# A minibinder against a DUF3833 domain-containing protein

The target, a DUF3833 domain-containing protein from Alphaproteobacteria: MKVERYKKNKPHLDLEKFFSGNITAWGLFEDPFGFVRKRFSCIIKGSWDKKFNTLNIKEDFIYDDGIQETRNWKLIKVSDNRYEGLTDNVIGKAIGYTSGNTFNWKYTFELSLFGRKTRVNFDDWMYLQNNEVIINKAIMRKFGIKLGTVILFYKKN

The starting binder, 66 residues long: GLTPAEPARNLRQLQRAFRALLEAADLDDPEIVAFVDSIMFSVLNDNDDLASVTRRIRRFLRRRAQ

Backbone model:
């Protein structure tokens, strides 16, 4: 797996350690030609249920056009380095792996555009910088064509 | 009718045309910016068939090369 190339990087990323508690994030969507099309912020609240190895994450987005969106993720830690995630707009489940300071997952996401639903694929990477900061880069594709990149900066409160 | 392999061929042709568009793009040229927006809309909206989108890209690139 490509994520394993970062196995020696530190600090080690455990999603439940980083995402437990309160996090603020800022991000943007860049189209394939380099234009920033959207900017947004996000308030994130996560809780770890050790009994069921489940990380519950609530994300409250505010976009630069004033639109607000809430997304709820449920992640099950199925092994020391593997997570499986569910949210309303993901088709099936998102499967992801940690290695070193890095997490990668891929998923099919359903967008609503112009009164229609469309499915895109995300290849989504998170890089822990220190115990309080993640930089996140996700590539959006449809028909194997890169349609844009989402970049987020996460700061643990 | 279409053969079972035609959807895969249409995808490859679109991917090739889109790559050529990205390679030719001049972000300071409003005509290219407007055309790219139109193509992004068609790809995301699923209104146009893939062969139609490919022909639109190729026609645009030919006209600009003249």
């Amino acid at each position: 797996m490509k994520v394993e190339r970062y196995k020696k990087n530190k600090p080690h990323l455990d999603l439940e350690k980083f995402f437990s508690g309160n996090i603020t994030a800022w991000g943007l969507f860049e189209d394939p030609f380099g234009f920033v099309r959207k900017r947004f912020s996000c308030i994130i609240k996560g809780s770890w249920d050790k009994k069921f190895n489940t990380l519950n994450i609530k994300e409250d987005f505010i976009y630069d056009d004033g639109i607000q969106e809430t997304r709820n993720w449920k992640l099950i830690k199925v092994s020391d380095n593997r997570y499986e995630g569910l949210t309303d707009n993901v088709i099936g489940k998102a499967i992801g792996y940690t290695s070193g300071n890095t997490f990668n997952w891929k998923y099919t996401f359903e967008l609503s555009l112009f009164g229609r639903k469309t499915r895109v694929n995300f290849d989504d990477w998170m890089y822990l910088q220190n115990n309080e900061v993640i930089i996140n880069k996700a590539i959006m594709r449809k028909f194997g064509i890169k349609l844009g990149t989402v970049i987020l900066f996460y700061k643990k409160n | 009718g279409l053969t079972p392999a035609e959807p895969a061929r249409n995808l490859r042709q679109l991917q090739r045309a889109f790559r050529a568009l990205l390679e030719a793009a001049d972000l300071d040229d409003p005509e290219i910016v407007a055309f790219v927006d139109s193509i992004m809309f068609s790809v995301l909206n699923d209104n146009d068939d893939l062969a139609s989108v490919t022909r639109r890209i190729r026609r645009f690139l030919r006209r600009r090369a003249q």

The target's site combines hydrophobic loop residues (Pro32, Phe33, Phe35, Phe114, Phe143) with strand residues including Arg37, Thr118, Lys142, Ile145 and Leu147. The three-helix binder meets it mainly through helices 1 and 2 and the loops that follow them.

All structures and outcomes here are computed predictions, not measurements. Each variant is built on, and compared with, the best design so far, called the template.

## Helix 2 and its neighbors

What does Phe41Leu do in helix 2, where the binder's phenylalanine rests against target Phe114?

Result: The variant ranks about the same, and the template stays. Leu41 only grazes target Leu113 and Phe114, suggesting that the ring contact contributes little.

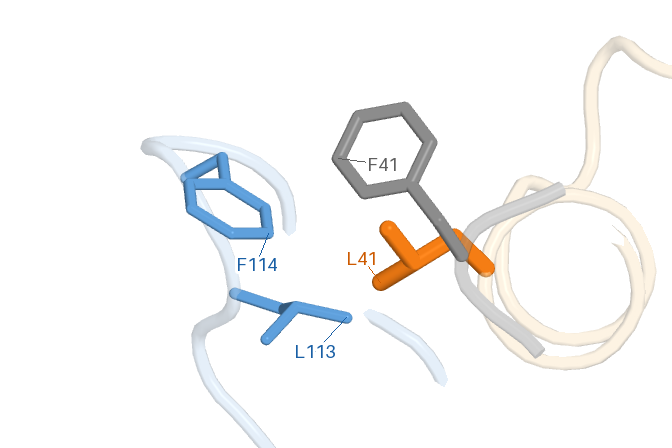
Phe41Leu beside target Leu113 and Phe114, with the old side chain gray, the new one orange and target residues blue. The close-ups each come from a single predicted structure, whose polar contacts are dashed; the text goes by what most predictions agree on, which may be fewer bonds.

What happens when Pro7Gln, at a helix 1 position with no steady target contact, joins Val36Arg, at a helix 2 position touching target Phe33?

Result: The pair is predicted to improve binding and becomes the template. Arg36 reaches target Phe33 and Phe35, while binder Phe18 and Leu21 also settle against Phe33. Removing proline may steady helix 1, or the change at 36 may adjust the packing, but neither mutation can be credited alone.

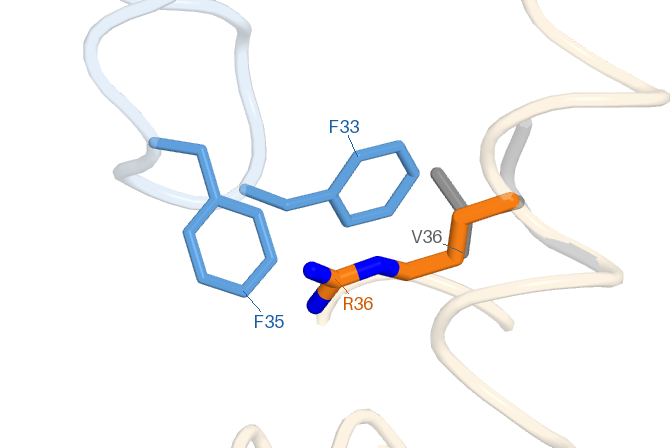
Val36Arg beside target Phe33 and Phe35.

How does Asp37Leu fare, replacing the helix 2 aspartate that forms a salt bridge with target Arg37?

Result: It ranks far lower and is dropped. The binder cannot be placed reliably, so its new contacts are unknown. A likely cause is that leucine leaves the target's positive charge without its partner.

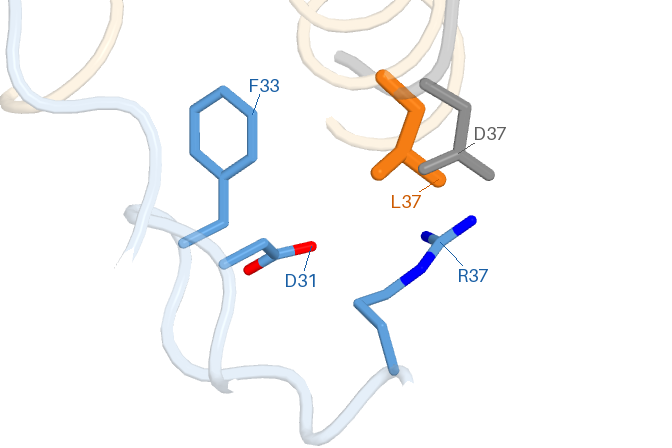
Asp37Leu with target Asp31, Phe33 and Arg37.

What about Phe41Tyr, which adds a hydroxyl to the ring touching target Phe114?

Result: The mutation is predicted to be harmless but is not kept. Tyr41 still meets target Phe114, while binder Arg36 loses touch with target Phe35. The hydroxyl appears to offer nothing extra.

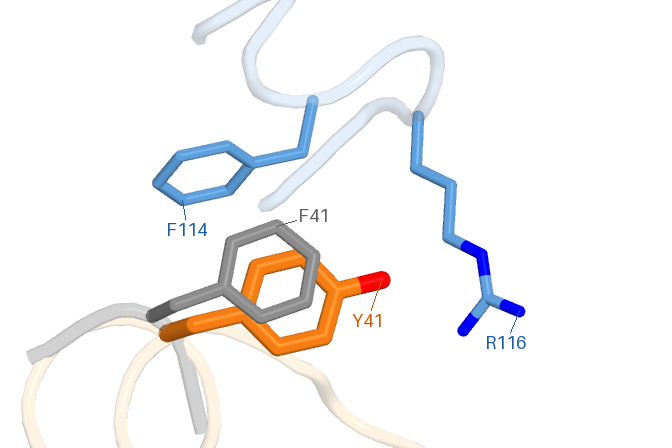
Phe41Tyr beside target Phe114 and Arg116.

## Around the end of helix 2

What follows from Leu44Phe with Asp46Leu in the loop after helix 2? Binder Leu44 touches target Leu113 and Leu147 and makes a backbone hydrogen bond to Thr118. Binder Asp46 hydrogen-bonds to that threonine and forms a salt bridge with target Lys142.

Result: The variant ranks lower and is set aside. Phe44 keeps the leucine's contacts and adds target Val120 and Met140. Leu46 trades its polar interactions for contact with target Phe143, which binder Val43 loses. The missing polar bonds may outweigh the added packing, though the mutations are not tested separately.

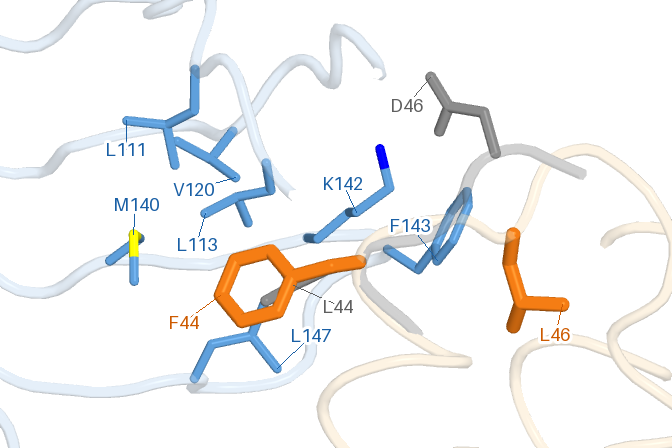
Leu44Phe and Asp46Leu among target Leu113, Val120, Met140, Lys142, Phe143 and Leu147.

How do Leu21Phe and Val43Pro fare together? Leu21 in helix 1 touches target Phe33, and Val43 in helix 2 touches target Phe143 and Leu147.

Result: They are predicted to impair binding severely and are discarded. No dependable model of the complex emerges. Proline lacks the backbone hydrogen that a helix uses and may distort helix 2, but crowding by Phe21 is also possible.

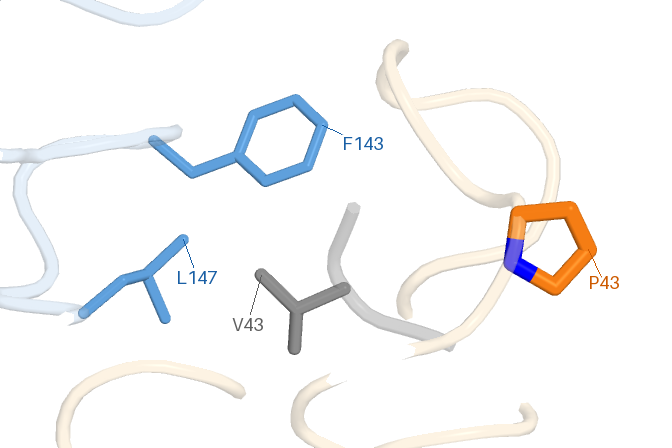
Val43Pro laid onto the template's pose, near target Phe143 and Leu147.

What if Phe41Leu, beside target Phe114, accompanies Asp46Arg, which reverses the charge of the residue bonded to target Thr118 and Lys142?

Result: The combination is predicted to be harmful, so the template stands. Leu41 only brushes target Phe114, and Arg46 loses the aspartate's bonds, making faint contact with target Lys142 and Phe143. Since Phe41Leu alone is neutral on the starting design, the likelier cause is replacing the lysine's acidic partner with another positive charge.

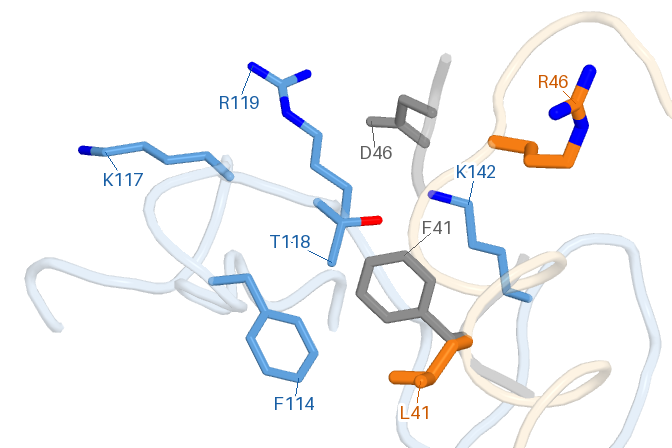
Asp46Arg and Phe41Leu with target Phe114, Thr118, Arg119 and Lys142.

## Helices 1 and 2 against the target's loops

What does Leu11Glu do in helix 1, where the leucine lies against target Phe143?

Result: It ranks higher and becomes the template. Glu11 still touches target Phe143, and binder Gln15 gains contact with target Gly144. Binder Leu27 and Arg36 part from target Phe33 and Phe35, respectively. Glutamate may pack with its carbon stem while its charge faces water, but the contacts do not clearly explain the gain.

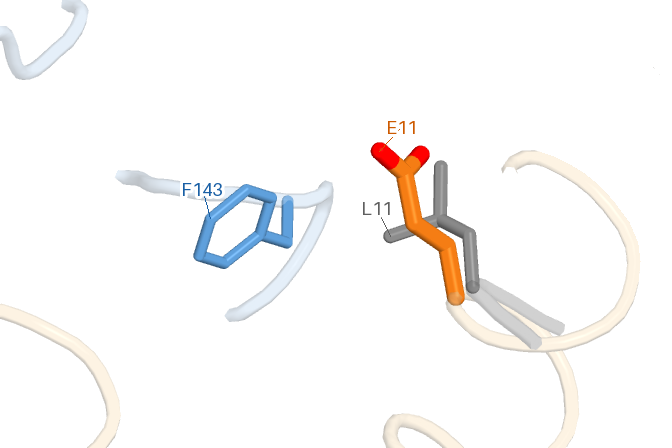
Leu11Glu beside target Phe143.

How does Arg36Tyr compare, putting a ring where the helix 2 arginine meets target Phe33?

Result: It is predicted to impair binding and is not kept. Tyr36 touches target Asp31, Pro32 and Phe33, and some contacts form elsewhere. However, binder Phe18 and Met40 lose target Phe33, and Met40 also loses target Pro32. The rigid ring may displace more useful packing.

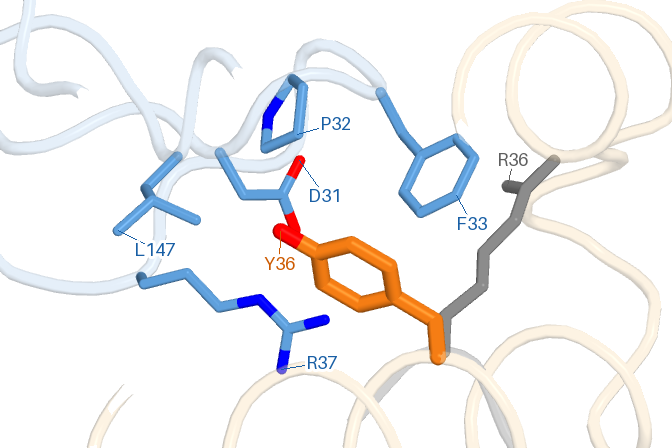
Arg36Tyr with target Asp31, Pro32, Phe33, Arg37 and Leu147.

And Arg36Ala, which trims the same side chain beside target Phe33 to a methyl group?

Result: The rank is essentially unchanged, and Arg36 stays in the template. Alanine still touches target Phe33, so neither the arginine's length nor its charge seems necessary.

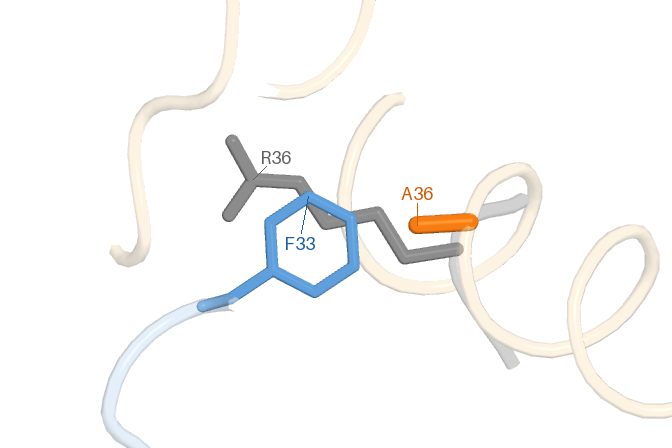
Arg36Ala beside target Phe33.

What is the effect of Leu14Ile, where helix 1 contacts target Ile145?

Result: The swap is predicted to be harmless and is not adopted. Ile14 keeps the same partner, probably because the two side chains are alike in size and hydrophobicity.

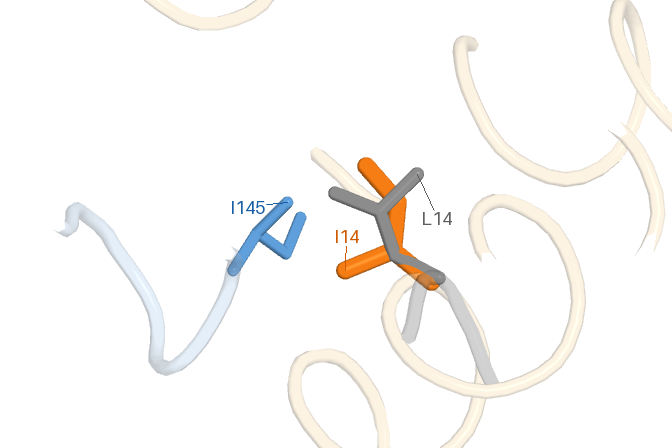
Leu14Ile beside target Ile145.

What if Leu14Ile comes with Phe41Val, changing the residues against target Ile145 and Phe114 at once?

Result: This variant ranks about level with the template, which stays. Ile14 holds on to target Ile145, while Val41 has no lasting target contact. This again suggests that the ring at binder position 41 is dispensable.

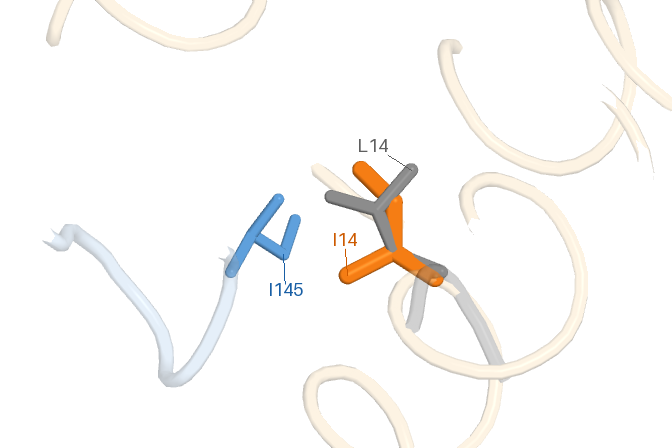
Leu14Ile in the double variant, beside target Ile145.

How does Leu22Arg fare in helix 1, where the leucine covers target Pro32 and Phe33?

Result: It ranks lower and is dropped. Arg22 keeps only target Phe33. Binder Gln15 moves its hydrogen bond from the backbone of target Phe143 to that of Lys146, and binder Asp46 loses its salt bridge. Placing a charge on this nonpolar patch seems to shift the whole binder.

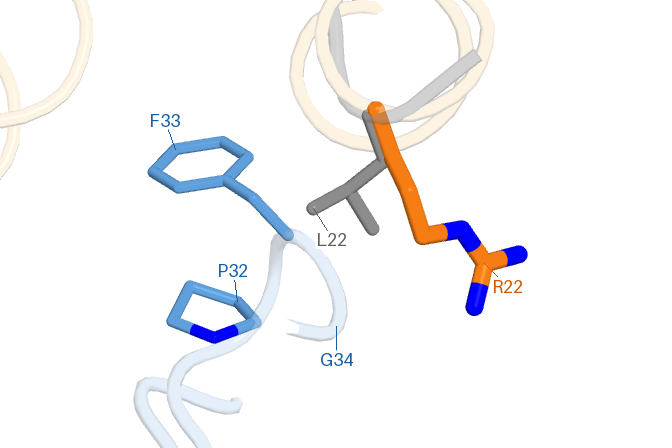
Leu22Arg near target Pro32, Phe33 and Gly34, with the old binder laid onto the new pose.

## From helix 2 into helix 3

What does Asp48Ala do in the loop before helix 3, where the aspartate has no consistent target contact?

Result: The mutation is predicted to be helpful and enters the template. Ala48 meets target Phe143. Binder Phe41 gains packing and a backbone hydrogen bond with target Arg116, and binder Leu44 switches its backbone bond from target Thr118 to Arg116. A small nonpolar residue probably lets the loop settle against the target's ring.

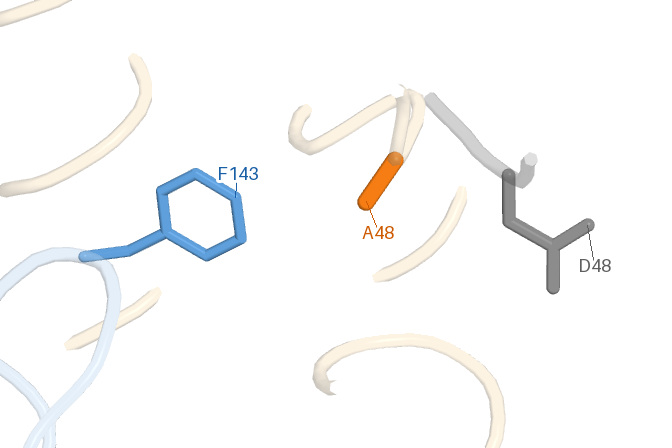
Asp48Ala beside target Phe143.

What about Val33Phe in the binder's helix 2, where the valine makes no steady target contact in this template?

Result: Predicted binding is about the same, and the valine stays. The new ring finds no lasting partner either, so its extra surface appears to go unused.

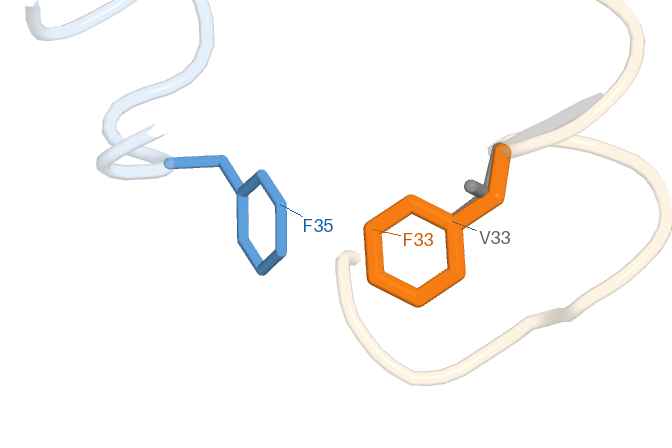
Binder Val33Phe near target Phe35.

How do Ile32Phe and Arg36Ala fare together in helix 2? Binder Ile32 has no regular target contact, while Arg36 touches target Phe33.

Result: The variant ranks higher, and both mutations are carried forward. Binder Phe32, Ala36 and Leu27 all touch target Phe33. Because Arg36Ala alone is neutral on an earlier template, the new aromatic contact is the likelier source of the gain, although alanine may make room for it.

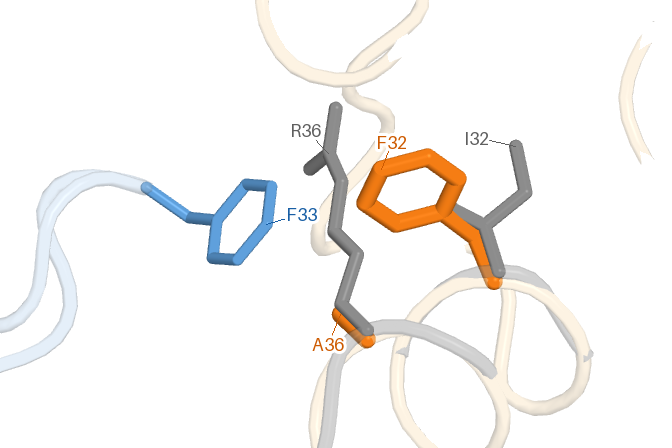
Ile32Phe and Arg36Ala around target Phe33.

What happens with Phe41Tyr plus Leu50Pro? Binder Phe41 touches target Phe114 and Arg116, bonding to the latter through its backbone, and Leu50 in helix 3 touches target Phe143.

Result: The pair is predicted to be harmful and is left out. Tyr41 keeps only target Phe114, and Pro50 still meets target Phe143. The binder loop between them rearranges its hydrogen bonds, with Asn45 and Asp46 losing bonds to target Thr118. Strain from proline in helix 3 is the likelier cause, since Phe41Tyr alone is neutral on an earlier template.

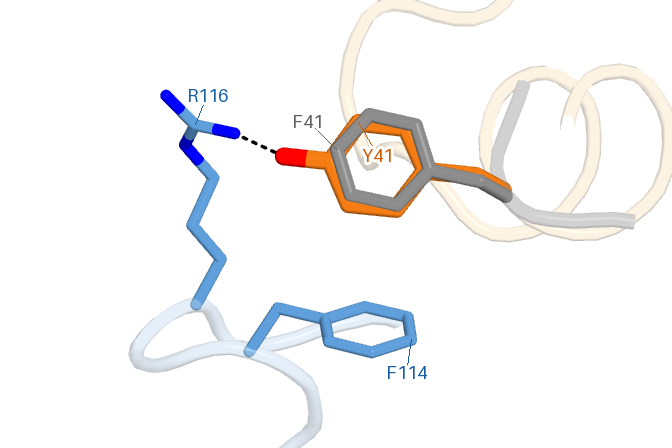
Phe41Tyr in the double variant, beside target Phe114 and Arg116.

What does Met40Leu do in helix 2, where methionine spans target Pro32, Phe33 and Leu147?

Result: It ranks about the same, and methionine stays. Leu40 keeps target Pro32 and Phe33 and exchanges Leu147 for Asp31. A similarly sized hydrophobic side chain seems sufficient.

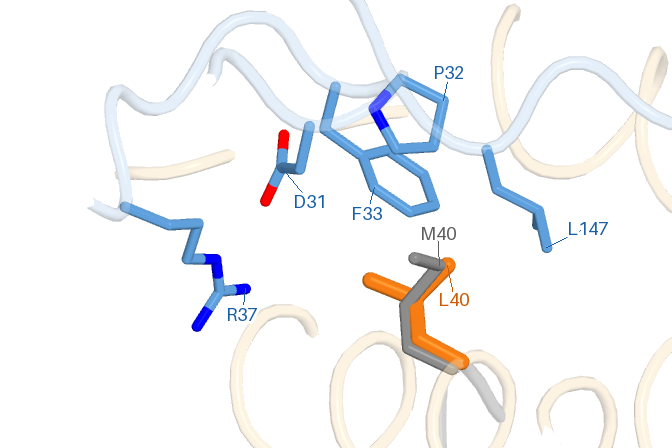
Met40Leu with target Asp31, Pro32, Phe33, Arg37 and Leu147.

## The whole interface

The best design ranks far higher than the start and has a confidently predicted interface. It carries Pro7Gln, Leu11Glu, Ile32Phe, Val36Ala (by way of arginine) and Asp48Ala.

Its sequence: GLTPAEQARNERQLQRAFRALLEAADLDDPEFVAFADSIMFSVLNDNADLASVTRRIRRFLRRRAQ

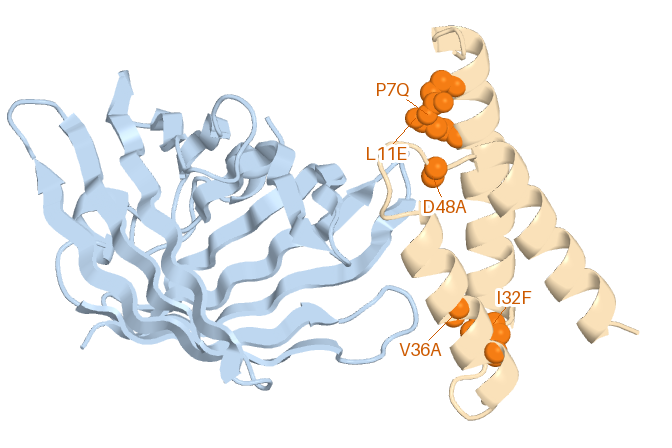
The final complex, with the target pale blue, the binder pale orange and side chains that differ from the start as orange spheres.

The predictions favor a hydrophobic cradle around target Pro32 and Phe33, built from binder Phe18, Leu21, Leu22, Leu27, Phe32, a small Ala36, and methionine or leucine at 40. Around target Phe143 they favor binder Glu11 and Ala48, alongside Leu50 and the hydrogen bond from Gln15. Leucine or isoleucine at binder position 14 covers target Ile145, and binder Leu44 covers target Leu113 and Leu147. Binder position 41 tolerates several side chains.

They also favor keeping two acidic anchors: binder Asp37 for target Arg37, and binder Asp46 for target Thr118 and Lys142. The binder changes to avoid are removing either acid, placing arginine at 22 or tyrosine at 36 and, judging from paired mutations only, introducing proline at helical positions 43 or 50.